Scientist: The target is a cysteine-rich CPCC domain-containing protein from Streptomyces, with this sequence: MTFMAVRGSAEDGPYRCPCCGFVTLSERGAFEICNVCFWEDDGQDEHDASDVHGGPNHDLSLRQARQNFESIGACSEYCAQFVRDPLPEEHPDRSERYGTGTLYSWP

The starting binder is this nanobody: QLQLVESGGGLVQAGGSLRLSCTASGSMFDAGWFRQGPGKEREFVAYIHKLDGSKYYADSVKGRFTISRDNAKNTLYLQMNSLKSEDTAVYYCAARDPIPTGWEAVWGKGTRVTVSS

The two are predicted to dock like this:
């Protein structure tokens, strides 16, 4: 594989989880479970990150879920018992390049 | 893979009641109901957590719908009272199912509910 897998359209999964940023979703907006943070993707994104949509994520906004992930490793305390570390293929590919196309990944 | 089959849908007059069942091929973990109305996106209806029994409802159904489960029968229920035309939808059962690489959401094929005025 000579290129970092870049996902830019709705047709081209896999996609990054909007909560934890790992590449865990096969599509967006289908209530798929992210296994790294246990966010169920209701389709929230930057535009409505402060909203509480309900559903499997209950009283969490995406913004609150991100904060929870940073502090406890899961989108909520209930979900912390179900998460796992990201698999190698779930890490975002390197997206930056240096000189002759060398790439590096976030963080 | 866990299989989920909904039943109990039908035609009902506004103000009426209906009870949906979801029978699973094995034990369910966290499980709930979603629905998709004509021309709309699938939306959450109700959910129940396995470990602590907590129940959650969409605002549009609070006080009218009750989720429950019978673990001995591997069955999830949705009691729907005071039905409105806005409740017309295909209702889907869903559950969190463990797999070797984590968890997945599994879905039934749905049962249709039509509320006539």
């Amino acid at each position: 594989m000579t290129f970092m897998a870049v996902r830019g359209s709705a047709e081209d999964g896999p996609y990054r989880c909007p909560c934890c940023g790992f590449v865990t979703l096969s599509e967006r907006g289908a209530f798929e479970i992210c296994n790294v943070c246990f966010w169920e993707d209701d389709g929230q994104d930057e535009h409505d990150a402060s909203d509480v949509h309900g559903g499997p994520n209950h009283d969490l906004s995406l913004r609150q879920a991100r904060q929870n992930f940073e502090s406890i490793g899961a989108c909520s305390e209930y979900c912390a018992q179900f998460v796992r570390d990201p698999l190698p293929e779930e890490h975002p590919d390197r997206s930056e390049r240096y000189g002759t196309g060398t790439l590096y990944s976030w963080p | 893979q866990l299989q989920l089959v909904e039943s109990g849908g039908g035609l009902v007059q506004a103000g009426g009641s209906l009870r949906l069942s979801c029978t699973a091929s094995g034990s369910m973990f966290d499980a709930g109901w979603f629905r998709q109305g004509p021309g709309k996106e699938r939306e959450f209806v109700a959910y129940i957590h396995k470990l602590d029994g907590s129940k959650y409802y969409a605002d549009s159904v609070k006080g009218r719908f009750t989720i429950s489960r019978d673990n001995a029968k591997n069955t999830l229920y949705l009691q729907m009272n005071s039905l409105k035309s806005e409740d017309t939808a295909v209702y889907y059962c869903a559950a969190r199912d463990p797999i070797p690489t984590g968890w997945e959401a599994v879905w039934g094929k749905g049962t249709r509910v039509t509320v006539s005025s």

Where do they meet?

Colleague: Every outcome here is a judgment of a predicted interface, so structures and outcomes alike are computed rather than measured. Numbering is sequential along each chain, without an antibody scheme.

On the target, helical Tyr78 and Phe82 meet binder Phe29, Asp30 and Leu51. A target loop carrying Gly55, Pro56 and His58 meets binder Phe34, Phe44, His49 and Tyr56. The target's strand residues Phe31, Ile33, Phe38 and Glu40 meet binder Arg96, Trp103, Ala105 and Trp107. Each variant is built on and compared with the reference, meaning the best design so far.

Scientist: What does D52F/W103T do to the starting binder?

Colleague: It is predicted to be severely damaging. In the reference, binder Trp103 rests against target Phe38 and Phe82 and makes a backbone hydrogen bond with Asn35, while binder Asp52 only grazes target Tyr78. The variant has no reliable predicted pose. Threonine probably cannot cover two phenylalanines as tryptophan does, but either mutation could be responsible.

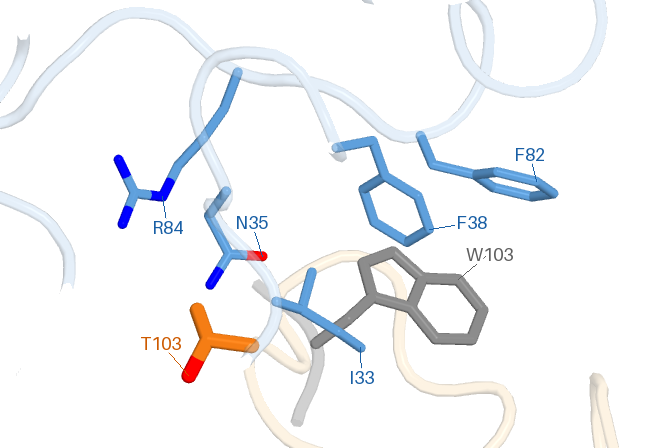
W103T is laid onto the reference pose, with the old side chain gray, the new one orange, and target residues including Asn35, Phe38 and Phe82 blue. Only one of the repeated predictions is pictured each time, with dashes for its possible hydrogen bonds; the discussion ignores those that don't recur across predictions.

Scientist: What about F29L?

Colleague: It comes out far behind in the prediction. Binder Phe29 lies against target Phe82, and with leucine the nanobody cannot be placed confidently. Leucine is still hydrophobic, which suggests that the ring's size or flat face matters here.

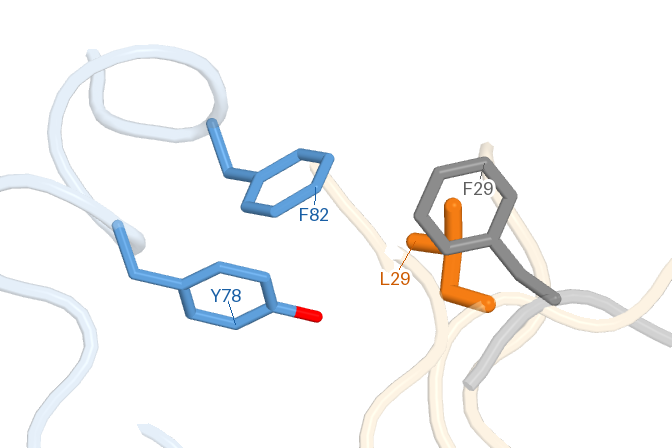
F29L is shown beside target Tyr78 and Phe82.

Scientist: And D30R, next door?

Colleague: That underperforms badly in silico. Binder Asp30 sits against target Tyr78 and hydrogen bonds to it. Arginine is longer, oppositely charged and a donor where aspartate is an acceptor, so it plausibly disrupts that pairing, though there is no dependable pose to inspect.

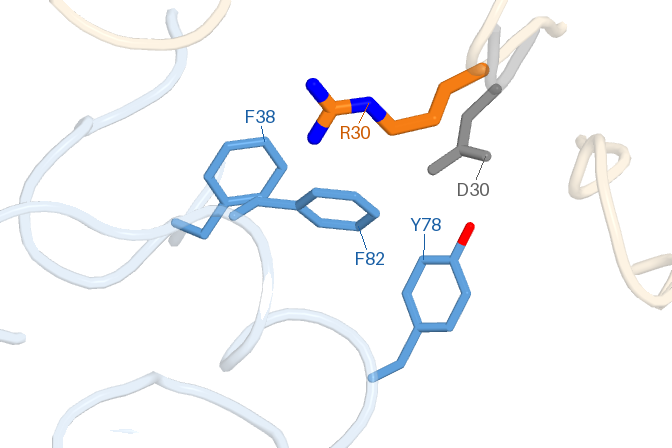
D30R is overlaid on the reference pose near target Phe38, Tyr78 and Phe82.

Scientist: How does D52L fare?

Colleague: It falls far behind in the prediction, with no convincing complex. Binder Asp52 makes only marginal contact with target Tyr78, so the contacts do not explain the loss. It does warn against blaming the earlier double mutation entirely on losing Trp103.

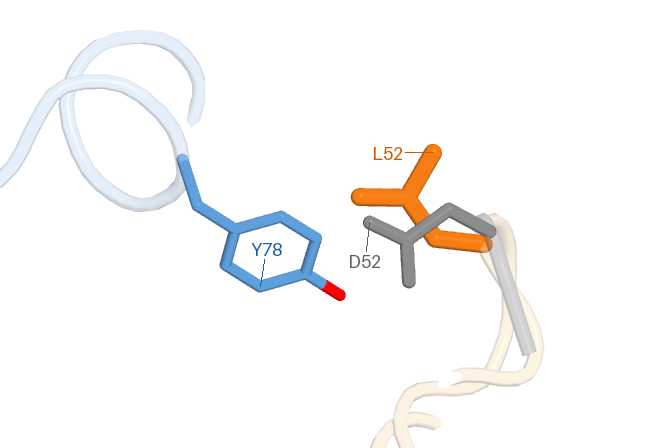
D52L is superimposed on the reference pose beside target Tyr78.

Scientist: What happens with W103N/A105V?

Colleague: The pair is predicted to be highly damaging. A small polar amide replaces the binder ring that covers target Phe38 and Phe82, while valine adds branching where binder Ala105 meets target Ile33. The resulting pose is uncertain. Lost aromatic packing and crowding are both possible causes.

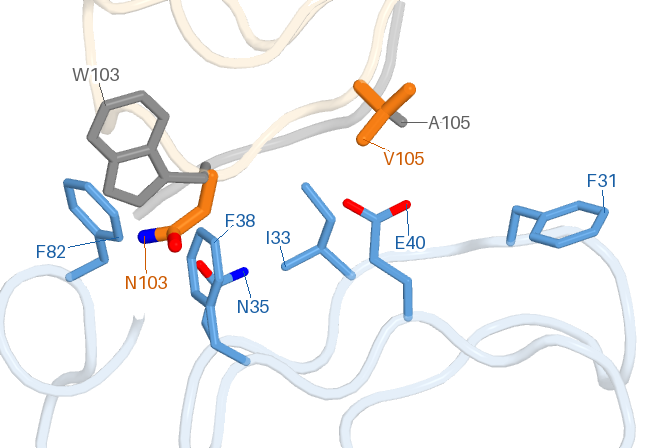
W103N/A105V is laid onto the reference pose among target Ile33, Asn35, Phe38 and Phe82.

Scientist: And D30N/Y56G?

Colleague: It underperforms by a wide margin in silico. Asparagine keeps roughly the shape of binder Asp30 beside target Tyr78 but removes its charge, and glycine deletes the binder ring resting on target His58. Either could matter, and no trustworthy pose emerges.

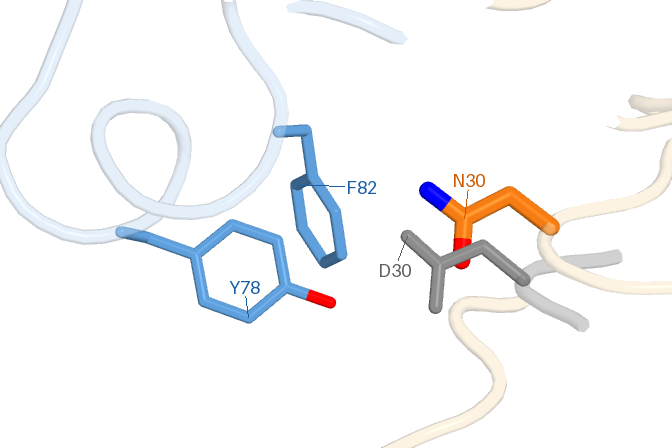
D30N is shown with target Tyr78 and Phe82.

Scientist: What does L51T do?

Colleague: It comes out ahead in the prediction and becomes the reference. Binder Leu51 packs against target Tyr78 and Phe82, whereas the smaller, more polar threonine only brushes Tyr78 and Gln81. The improvement comes with less packing, so these contacts do not account for it.

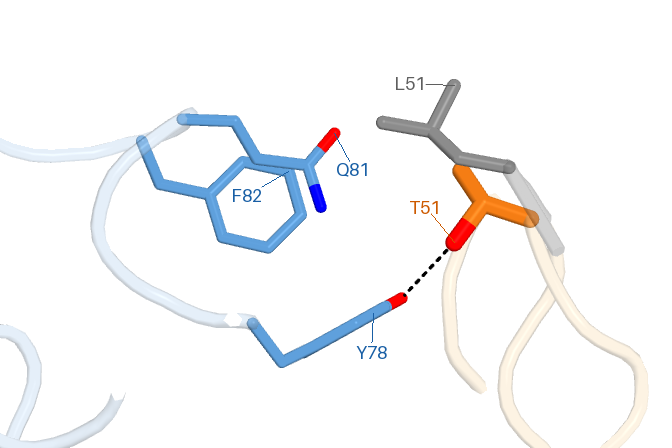
L51T is shown near target Tyr78, Gln81 and Phe82.

Scientist: With Thr51 in place, what about K50R/T101D?

Colleague: That is predicted to be very damaging. In the reference, binder Lys50 skims target Tyr78, and binder Thr101 makes a backbone hydrogen bond with target Arg84. Aspartate might look like a natural partner for that arginine, but no credible pose supports a salt bridge. The bulkier Arg50 could also be the cause.

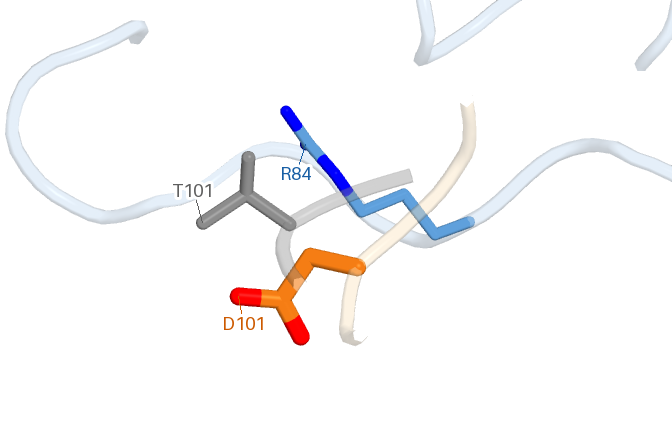
T101D is overlaid on the reference pose beside target Arg84.

Scientist: How does W103S do alone?

Colleague: It comes out far behind in the prediction, and the binder's placement becomes unreliable. This isolates binder Trp103. Serine could in principle keep a backbone hydrogen bond with target Asn35, so the likelier loss is the broad ring spanning target Phe38 and Phe82.

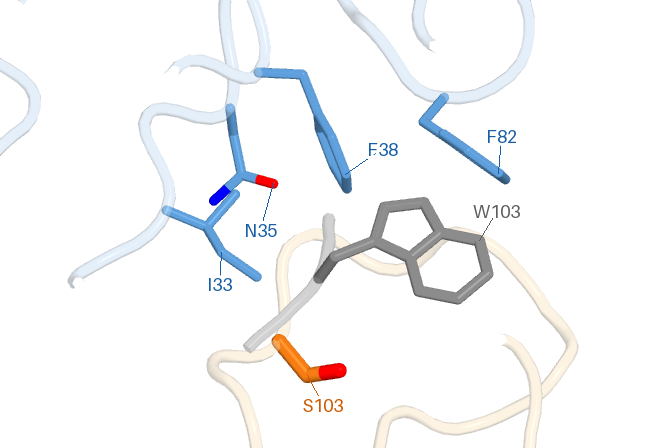
W103S is laid onto the reference pose near target Ile33, Asn35, Phe38 and Phe82.

Scientist: What about H49F?

Colleague: It outperforms the reference in silico and is carried forward with Thr51. Binder His49 hydrogen bonds to target His58 and leans on Tyr78. Phenylalanine gives up the hydrogen bond but packs against target Pro56, His58 and Tyr78, suggesting that a nonpolar ring suits this spot between loop and helix.

The neighbours adjust too. Binder Tyr47 moves from target His58 to Gly55 and Pro56, binder Tyr56 gains target Asp59, and binder Phe44 loses target Pro56. Some of the benefit may come from that rearrangement.

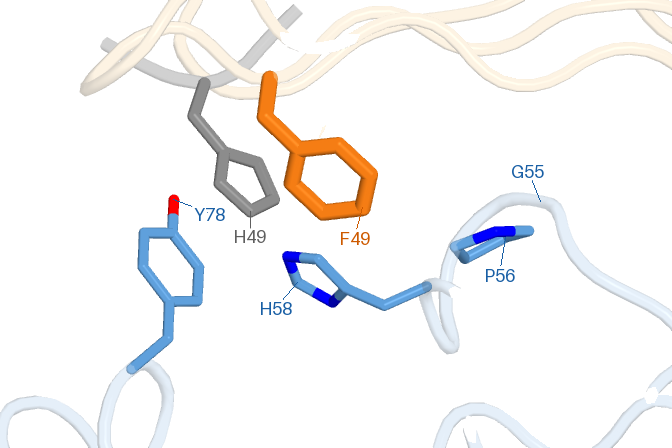
H49F is shown among target Gly55, Pro56, His58 and Tyr78.

Scientist: And T51L/E104I?

Colleague: The pair is predicted to be advantageous, and both mutations enter the reference. Where binder Thr51 grazes target Tyr78, the restored leucine packs against Tyr78 and Phe82 and makes a backbone hydrogen bond with Tyr78. Binder position 104 loses its charge but only skims target Ile33 with either side chain.

Elsewhere, target Tyr78 gains a backbone hydrogen bond with binder Lys50 and packing from binder Asp52, while binder Arg42 reaches target Phe31. Leucine may fit better now that Phe49 is present, but Ile104 could also supply the gain. Neither can be credited alone.

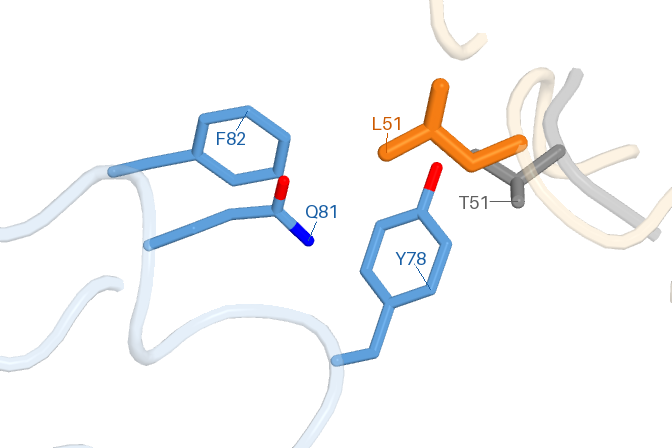
T51L is shown beside target Tyr78, Gln81 and Phe82.

Scientist: What does W103T do in this background?

Colleague: It underperforms heavily in silico, leaving no reliable pose. Binder Trp103 still contacts target Asn35, Phe38 and Phe82 in the reference. Threonine, like serine, is probably too small and polar for that surface, and the gains elsewhere do not compensate.

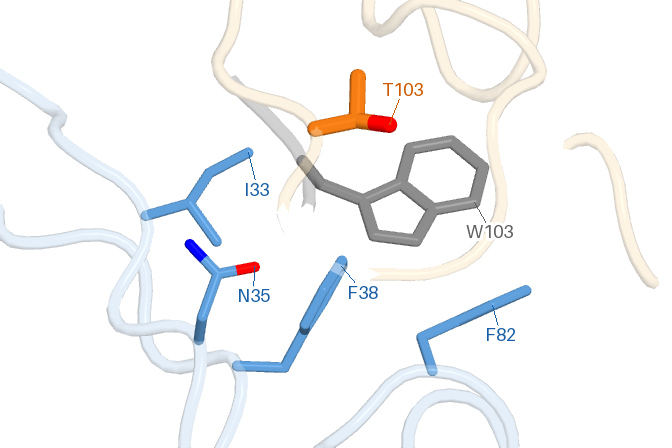
W103T is superimposed on the reference pose near target Ile33, Asn35, Phe38 and Phe82.

Scientist: How about T101Y?

Colleague: It is predicted to be tolerated, finishing about level, so the reference keeps threonine. Binder Thr101 by now only brushes target Arg84, and tyrosine regains the backbone hydrogen bond with it. The ring gains no clear packing, which may be why the extra bulk makes little difference.

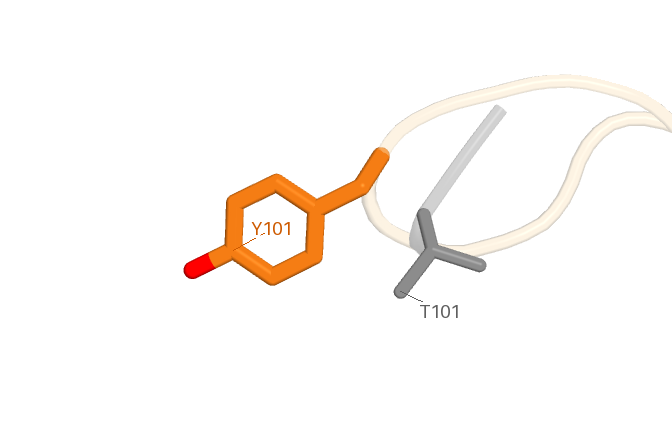
T101Y is shown with no target residue close enough to be drawn.

Scientist: What happens with Y47T/Y56Q?

Colleague: The prediction puts it far behind. Binder Tyr47 covers target Gly55 and Pro56, and binder Tyr56 covers target His58 and Asp59. Flat rings often pack well against glycine and proline, and threonine and glutamine probably cover this loop poorly. The complex is uncertain, and the two effects cannot be separated.

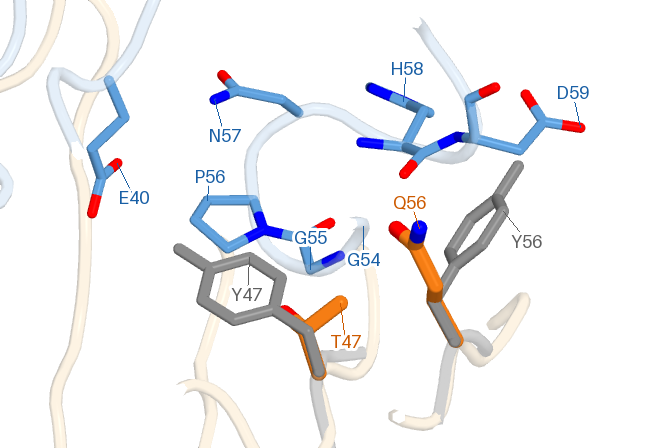
Y47T/Y56Q is laid onto the reference pose along target Gly55, Pro56, His58 and Asp59.

Scientist: And A105Y?

Colleague: It comes out behind in the prediction. Binder Ala105 lightly touches target Phe31, Ile33 and Glu40, while tyrosine packs against all three and hydrogen bonds to Glu40. Binder Phe44, Tyr56 and Thr101 also gain contacts with target Pro56, Gly55 and Arg84, respectively. These gains do not explain the setback. Fitting a large ring beside a charged glutamate may carry a cost, and more contacts need not mean a better design.

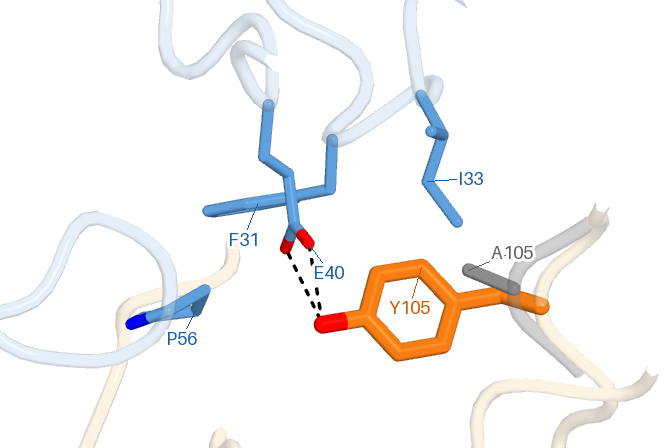
A105Y is shown among target Phe31, Ile33, Glu40 and Pro56.

Scientist: What about F29P/I104V?

Colleague: It is predicted to be strongly damaging, with no dependable pose. Proline removes the binder ring that meets target Phe82 and constrains the backbone, while valine trims a side chain that hardly reaches target Ile33. Given F29L, position 29 is the likelier cause, though this pair does not isolate it.

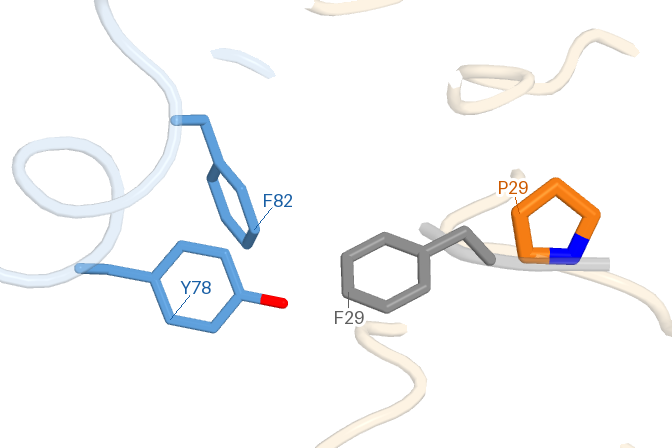
F29P is overlaid on the reference pose beside target Tyr78 and Phe82.

Scientist: How does D52M/W103M fare?

Colleague: It greatly underperforms in silico. In the reference, binder Asp52 rests against target Tyr78, and binder Trp103 against target Phe38 and Phe82. The variant cannot be placed with confidence. Flexible methionine may be a poor substitute for a rigid ring, but both positions are sensitive to single mutations, so either could contribute.

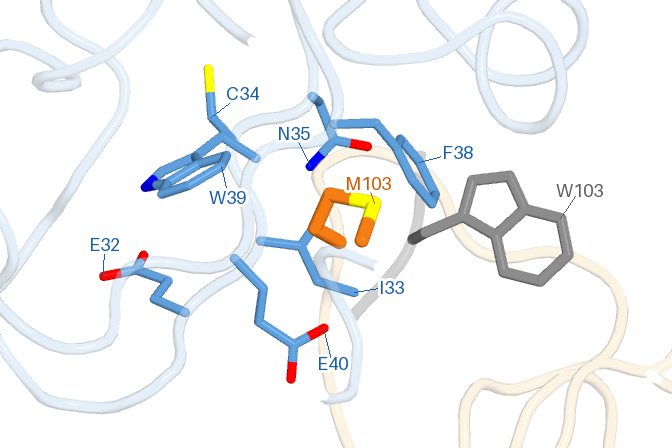
W103M is laid onto the reference pose near target Ile33, Asn35 and Phe38.

Scientist: Which design is best overall?

Colleague: The one carrying H49F/E104I relative to the start, with position 51 back at leucine. It comes out far ahead of the start in the prediction, and its modelled interface is confident. Its sequence is: QLQLVESGGGLVQAGGSLRLSCTASGSMFDAGWFRQGPGKEREFVAYIFKLDGSKYYADSVKGRFTISRDNAKNTLYLQMNSLKSEDTAVYYCAARDPIPTGWIAVWGKGTRVTVSS

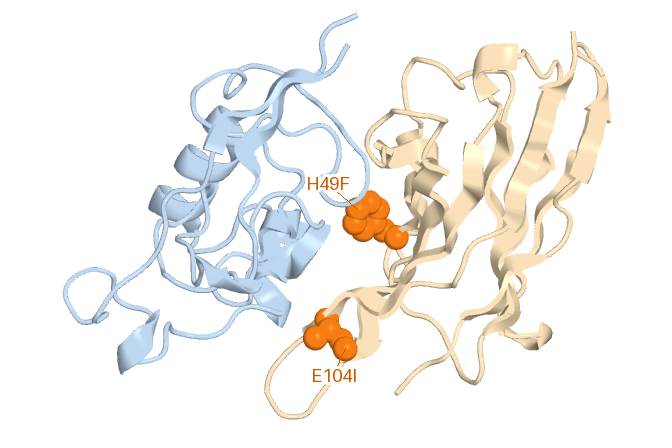
The final complex is shown with the target pale blue, the binder pale orange, and the H49F/E104I side chains as orange spheres.

Scientist: What does this target want from a binder?

Colleague: The predictions favor aromatic side chains against the target's own rings: binder Trp103 on Phe38 and Phe82, binder Phe29 on Phe82, and binder Phe49 among Pro56, His58 and Tyr78. Single mutations support all three. Binder Tyr47 and Tyr56 appear to suit the target loop, though that evidence comes from paired mutations.

Around target Tyr78, the predictions favor keeping binder Asp30 and Asp52, while the choice between leucine and threonine at 51 is unsettled. The final model also has salt bridges from binder Arg96 to target Glu40 and from binder Glu41 to target Arg7, which no variant tests. Binder position 101 accepts threonine or tyrosine.

For predicted binding, avoid small polar residues at binder position 103, losing the ring at 29, arginine at 30, leucine at 52 and a bulky tyrosine at 105.